The binder covered a surface of superoxide dismutase [Mn/Fe] formed by several helices and their adjoining loops, where aromatic and aliphatic side chains lay among charged ones. It met this surface mainly through its own helices 1 and 5. All structures and effects on binding described here were predicted by computation, not measured.

Target sequence: MVSFKRYELPPLPYNYNALEPYIIEEIMKLHHQKHHNTYVKGANAALEKIEKHLKGEIQIDVRAVMRDFSFNYAGHIMHTIFWPNMAPPGKGGGTPGGRVADLIEKQFGGFEKFKALFSAAAKTVEGVGWGVLAFDPLTEELRILQVEKHNVLMTAGLVPILVIDVWEHAYYLQYKNDRGSYVENWWNVVNWDDVEKRLEQALNNAKPLYLLPQ

Starting binder sequence: GRHPSANEVIIEMYRLRDAADDADEFANNPEARREMHRLADRLLDALDRKHPDDSDAAKRRRRREIRAAFDEFMANAPNPDSFDEFIAVVRQYL

Computed backbone of the complex, before any changes:
Amino acid sequence: MVSFKRYELPPLPYNYNALEPYIIEEIMKLHHQKHHNTYVKGANAALEKIEKHLKGEIQIDVRAVMRDFSFNYAGHIMHTIFWPNMAPPGKGGGTPGGRVADLIEKQFGGFEKFKALFSAAAKTVEGVGWGVLAFDPLTEELRILQVEKHNVLMTAGLVPILVIDVWEHAYYLQYKNDRGSYVENWWNVVNWDDVEKRLEQALNNAKPLYLLPQ
Amino acid sequence: GRHPSANEVIIEMYRLRDAADDADEFANNPEARREMHRLADRLLDALDRKHPDDSDAAKRRRRREIRAAFDEFMANAPNPDSFDEFIAVVRQYL
């Protein structure tokens, strides 16, 4: 029997108003309940079409269905990271500790220089997309990326550990066209404990896909 | 004065789109679609007011680009992300 497992909308790890005043409740409700939920449904719908095609029940446009899956899966996974990457002010904000802080100091020359570079990357994403801090299993270093939409310019092998959604739906009802102020205020809700946990898991479990034998 | 800013029009457009329970409800509602077209016209007027020194050619280019992006949004209205892609084009002129 041809069958794929399905995705589910994860609950937020805090109440919808918990990130105020930096991200208002109205945004959090729409972003989670409508936008993220649509990605879950879209990814599952693509999988269902593939199942029916393999069973001979329908004939799909393979190119279209695979593009739908890729886009919606990426939307789902990026938001699944985004929510726990944030925490209510107080718990969220500040500066990183642990291995994350060590790598930031070594690679970027300190948190303030890193923050400036990452903020510039997030602010200058073309159109809609994400700013991303990722772990590179090939070097065990951190990389800053820009992702367009959810899956354009995503680099295979890199493991995201901190992401910021700069799609206009992430901020427009509160910040209007001022993406810059949204990015600057978002630092007050960054959950550095989650970033550290993701880095540790990547260090322990990531296998370099492109390492050649010595 | 009494004319809405581009941002005020955009917020009205967001709220009109979000008033529907799902993307299909908006896409299949002729009155909501007509109102969205009226808001797009008001947006173009607000952007013209924001750029009073633009040449006629610059004004026509802006209107053409935004109208094309708006038409793409309306054609893809069942996809909730299509509105954000339209607003990303508008943002270039804010």

Each mutant was made from, and compared with, the working design, meaning the best binder up to that point. All mutations were in the binder.

## Mutant 1

Y14F and R17M in helix 1 were combined with P80Y in helix 5. Y14 had rested against target Y172 and L173, R17 had grazed target H35, and P80 had lain on target T38. Predicted affinity was much higher, and this mutant became the working design.

F14 kept the tyrosine's partners and also reached target E168 and H169, Y80 lay against target K34 and H35, and M17 made no lasting contact. Binder D84, A88 and R91 gained contacts around target E168 and Y171, while binder E85 lost its salt bridge to target K149. Broader aromatic packing may have helped, although no mutation could be credited alone.

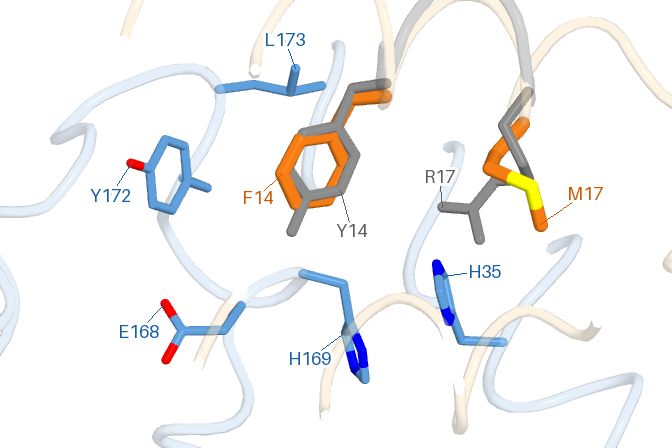
Y14F and R17M near target H35, E168, H169, Y172 and L173, with old side chains gray, new ones orange and target residues blue. Each close-up shows one of several predicted models, with close polar atoms joined by dashes; a bond that most other predictions lack is treated as absent in the text.

## Mutant 2

I87Y replaced a helix 5 isoleucine that packed against target E168 and Y172. The mutation was computed to be strongly unfavorable. Y87 touched the same residues, but binder F14 lost target L173, and binder D84 lost its packing and backbone hydrogen bond with target E168. The bulky ring probably disturbed the fit of its neighbors.

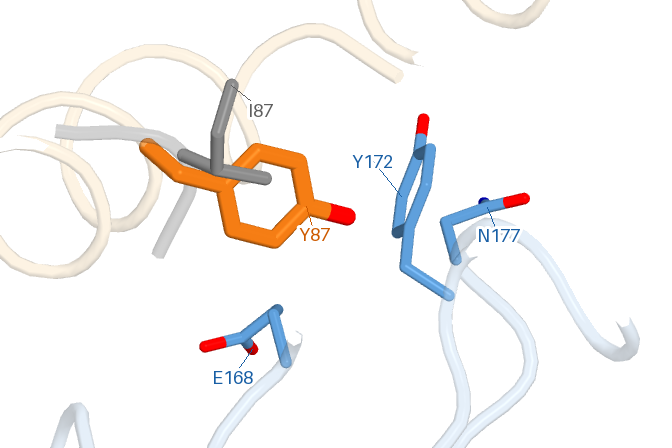
I87Y with target E168, Y172 and N177.

## Mutant 3

F14Q, D84I and R91L were introduced together. F14 had covered target E168, H169, Y172 and L173. In helix 5, D84 had hydrogen-bonded to target H169 and the E168 backbone, and R91 had formed a salt bridge with E168 and a hydrogen bond with target Y171.

The mutant was expected to be a far weaker binder, and it could not be placed reliably on the target. Losing a packed ring along with polar anchors was a plausible cause.

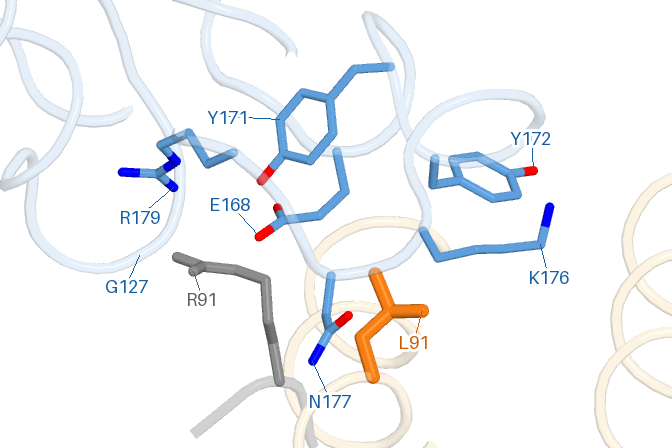
R91L with target E168, Y171, N177 and R179.

## Mutant 4

D18Y altered a helix 1 aspartate that touched target L30 and made a backbone hydrogen bond with target K34. The mutation was predicted to improve binding and joined the working design. Y18 preserved those interactions and both packed against and hydrogen-bonded to target H35. Tyrosine seemed well suited to a spot that offered a leucine to cover and a polar histidine ring to engage.

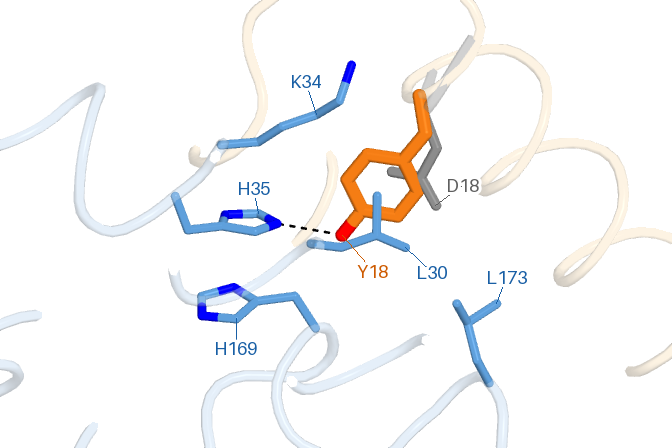
D18Y with target L30, K34 and H35.

## Mutant 5

R15H and Y18F in helix 1 were joined by A20E in the following loop. R15 had formed a salt bridge with target E26, Y18 had engaged target L30, K34 and H35, and A20 had made a backbone hydrogen bond with K34. Predicted affinity was much lower.

H15 and E20 only brushed their former partners, and F18, lacking a hydroxyl, retained just the packing on H35. Binder N7 and D84 also lost hydrogen bonds. This end of helix 1 appeared to have loosened, for which any of the mutations could have been responsible.

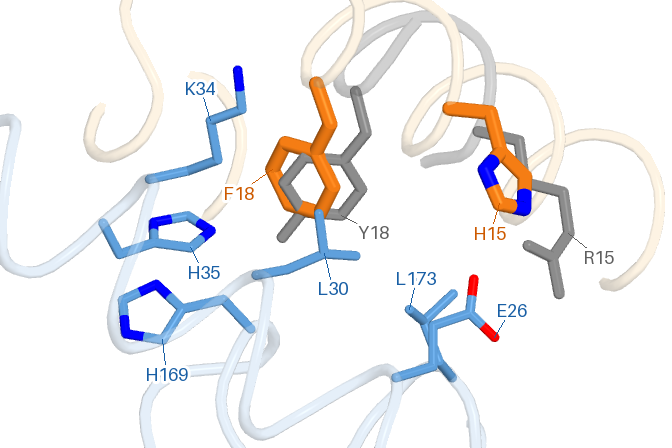
Y18F and R15H with target E26, L30, K34 and H35.

## Mutant 6

This mutant carried R15K, A88L and R91K. The arginines had paired with target E26 and E168, respectively, and A88 in helix 5 had sat against target G127 and E168. The combination was predicted to impair binding.

K15 scarcely reached E26, whereas K91 kept the salt bridge and L88 added target V128. Binder I11, F14 and D81 each lost some packing. The larger leucine may have shifted the binder, though its effect was not separable from that of the lysines.

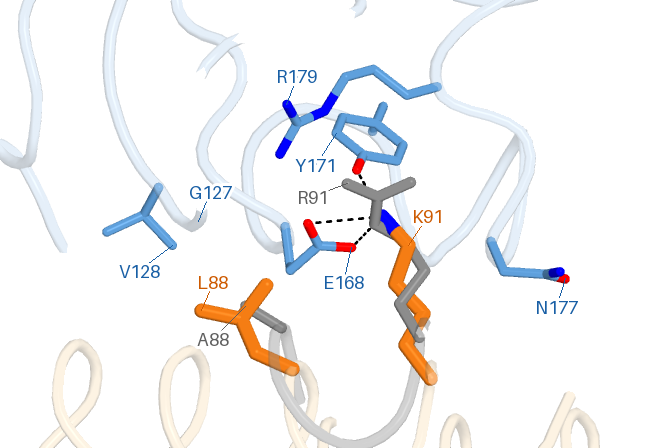
R91K and A88L with target G127, V128, E168 and Y171.

## Mutant 7

Y18V, D81Y and R91M changed both contacting helices. Y18 had hydrogen-bonded to target H35, and R91 to target Y171 alongside its E168 salt bridge. D81 had hydrogen-bonded to target Y39 while packing on Y39, F71 and W167. Together, the mutations were computed to be highly unfavorable.

V18 lost H35, Y81 exchanged Y39 for a hydrogen bond to target K149, and M91 offered packing alone. Binder D84 and A88 no longer packed on E168. The new contacts apparently did not compensate for the lost polar pairings.

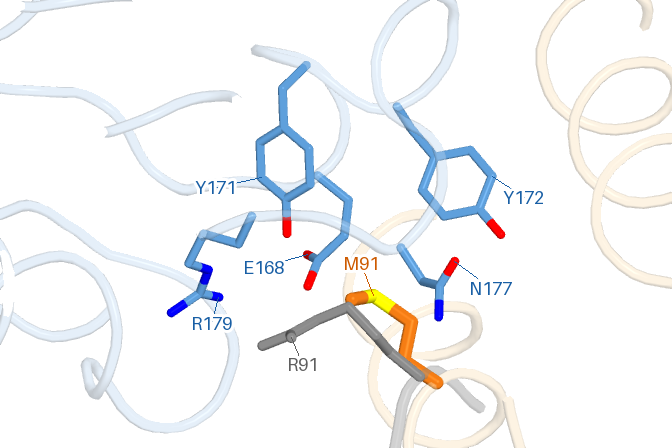
R91M with target E168, Y171, Y172 and N177.

## Mutant 8

D21T changed a loop aspartate that made only glancing contact with target K34. It was predicted to diminish binding sharply. T21 was just as marginally involved, so the contacts did not explain the result. Weaker attraction to the lysine or an altered loop shape remained possibilities.

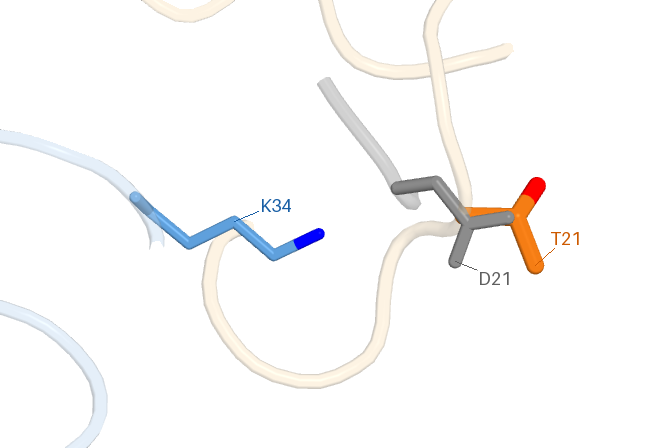
D21T with target K34.

## Mutant 9

H3P lay in the binder's N-terminal loop, where the histidine had no persistent target contact. Predicted affinity was essentially unchanged, and the mutation was not retained. The proline also stayed clear of the target, which probably explained its neutrality.

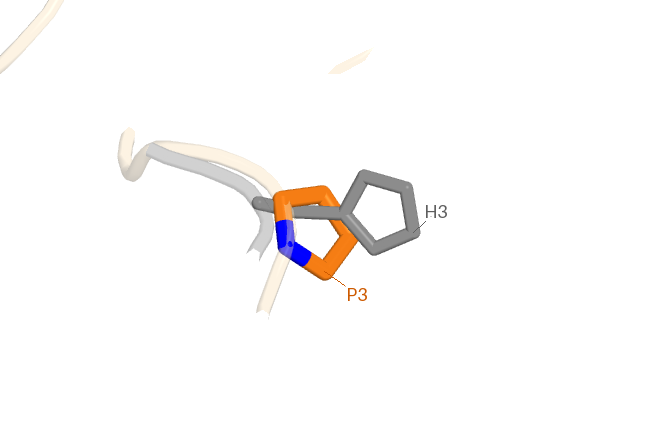
H3P, with no target residue near enough to be drawn.

## Mutant 10

N7S, F14D and Y80E were tested together. N7 in helix 1 had hydrogen-bonded to target Y172 and N177, F14 had packed between target E168 and L173, and Y80 had leaned on target K34 and H35.

A much weaker binder was expected, and no dependable arrangement of the complex emerged. Replacing rings with carboxylates probably cost packing and could have brought D14 up against the negative charge of E168, while serine shortened the reach of position 7.

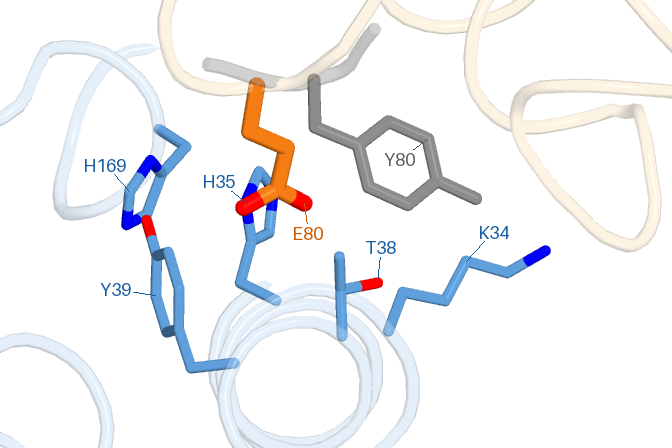
Y80E, laid onto the earlier design's pose, with target K34, H35 and T38.

## Mutant 11

I87V shortened the isoleucine lying against target E168 and Y172. The mutation was computed to be roughly neutral, and I87 was kept. Valine maintained both contacts. Taken with I87Y, this suggested that the site accepted a compact, branched side chain more readily than a large ring.

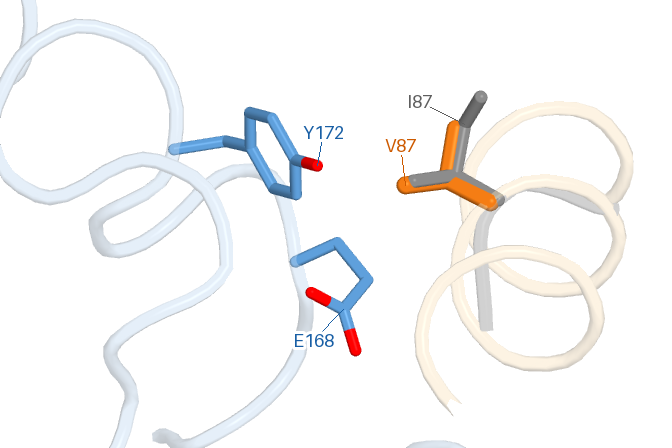
I87V with target E168 and Y172.

## Mutant 12

F14M replaced the helix 1 ring that spanned target E168, H169, Y172 and L173. Predicted affinity was lower. M14 held on to Y172 and L173 but no longer touched E168 or H169. Hydrophobicity alone seemed insufficient, as the flexible chain covered less of the patch than phenylalanine had.

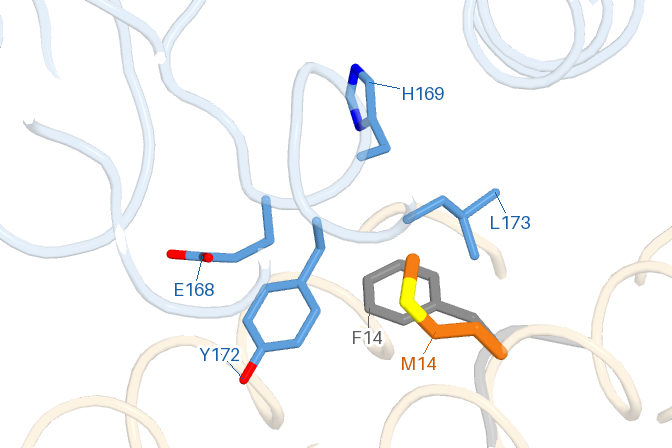
F14M with target E168, H169, Y172 and L173.

## Mutant 13

I11R was combined with Y80T and A88L. I11 in helix 1 had nestled against target Y172, L173 and K176, Y80 against target K34 and H35, and A88 against target G127 and E168. The set was predicted to impair binding severely, and the binder's placement became uncertain.

Arginine may have been a poor match for a largely nonpolar site bordered by a lysine. Reduced packing at position 80 or crowding at 88 could equally have contributed.

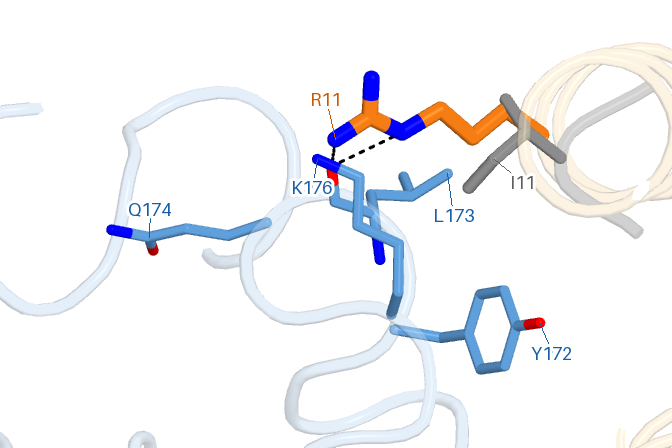
I11R with target Y172, L173 and K176.

## Mutant 14

R15Q replaced the helix 1 arginine paired with target E26. The mutant was expected to bind about as well as the working design, which was left unchanged. Q15 had no stable target contact, and binder F14 lost its packing on target H169. The salt bridge therefore appeared dispensable, making its loss an unlikely sole cause of the outcomes for mutants 5 and 6.

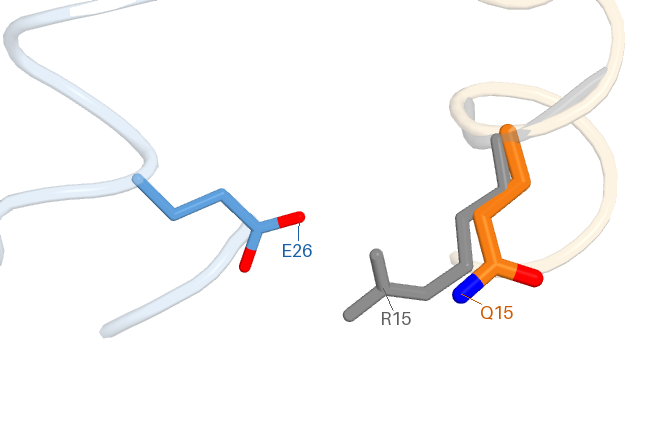
R15Q with target E26.

## Mutant 15

R15Y, D21N and R91E altered charged residues. R15 and R91 had formed salt bridges with target E26 and E168, and D21 had skimmed target K34. The combination was computed to be very unfavorable.

The binder adopted a different pose, with Y15 faintly touching target F71 and W167, N21 near target K149, and E91 hydrogen-bonded to target Y172. Repulsion between E91 and E168 may have disfavored the original arrangement, though the other mutations could also have mattered.

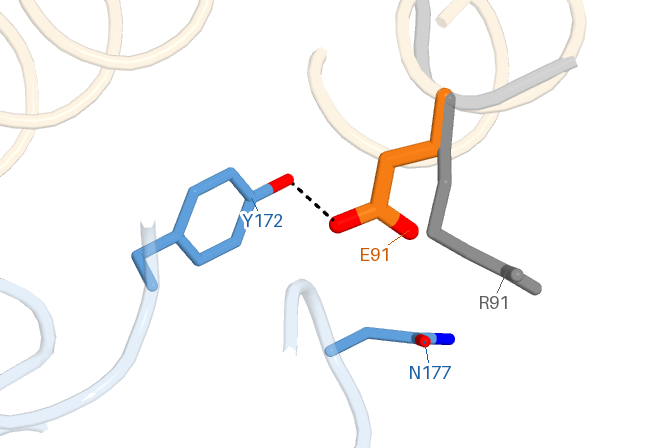
R91E with target Y172 and N177, the old binder laid onto the new pose.

## Mutant 16

This mutant contained N7I, D84Y and L94N. N7 had hydrogen-bonded to target Y172 and N177, D84 to target E168 and H169, and the C-terminal L94 had rested on N177. Predicted affinity fell steeply.

I7 and Y84 packed against the target without those hydrogen bonds, and N94 lost contact. Binder R91 gained a hydrogen bond to the target G127 backbone, but binder I11, I87 and A88 each lost packing. Larger or less polar groups seemingly could not stand in for the short hydrogen-bonding side chains.

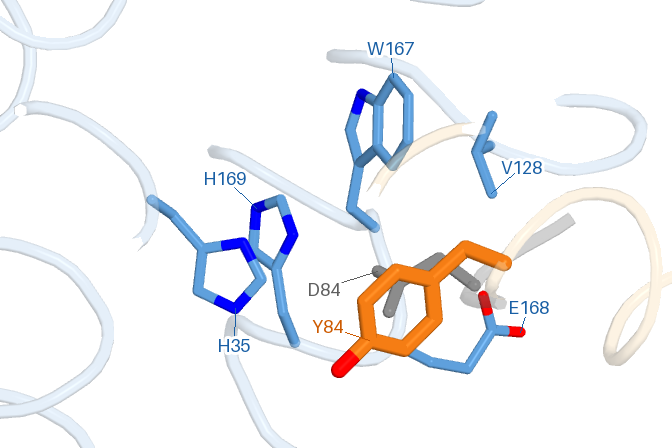
D84Y with target H35, W167, E168 and H169.

## Mutant 17

I87M, R91E and L94W clustered at the binder's C-terminal end. I87 had touched target E168 and Y172, R91 had paired with E168, and L94 had touched target N177. They were predicted to diminish binding greatly.

M87 and W94 kept the same partners, but E91 and binder D84 now placed negative charge close to E168, and binder A88 lost contact with it. Repulsion was the likeliest explanation, although R91E was never tested alone.

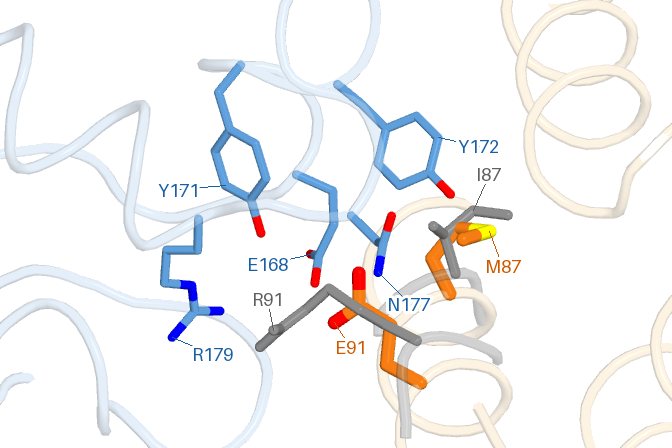
R91E and I87M with target E168, Y171, Y172 and R179.

## The final design and the target's preferences

Mutant 4, carrying Y14F, R17M, P80Y and D18Y, was the best design overall. Its predicted affinity was much higher than that of the starting binder, and its interface was modelled with confidence.

Final binder sequence: GRHPSANEVIIEMFRLMYAADDADEFANNPEARREMHRLADRLLDALDRKHPDDSDAAKRRRRREIRAAFDEFMANAPNYDSFDEFIAVVRQYL

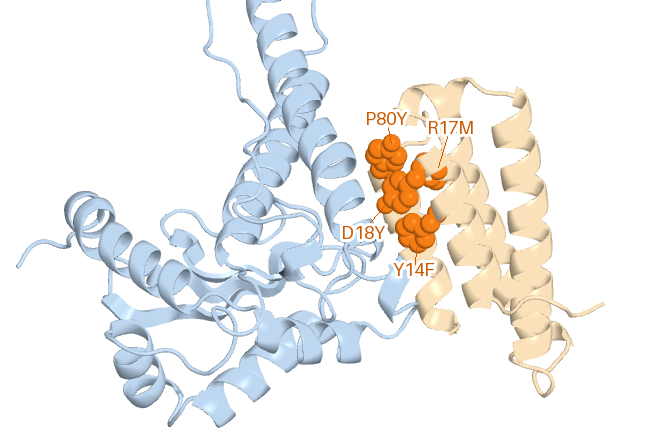
The final complex, with the target pale blue, the binder pale orange and side chains that differ from the start shown as orange spheres.

The predictions favored a nonpolar core around target Y172 and L173, supplied by binder I10, I11, F14 and I87. Single mutations supported phenylalanine over methionine at binder position 14, isoleucine or valine at 87, and tyrosine at 18 to engage target L30 and H35. Aspartate was preferred to threonine at 21 for unclear reasons, whereas positions 3 and 15 tolerated the single changes tried.

Evidence from combined mutations was less direct. On the binder, it favored a ring at 80 against target K34 and H35, a small residue at 88, and hydrogen bonding from N7, D81 and D84 to target N177, Y39 and H169, respectively. It also favored a positive charge at 91 opposite target E168, despite nearby target R179. The predictions argued against a bulky ring at 87, charges at 11 or 14, an acid at 91, and trading these polar anchors for packing alone.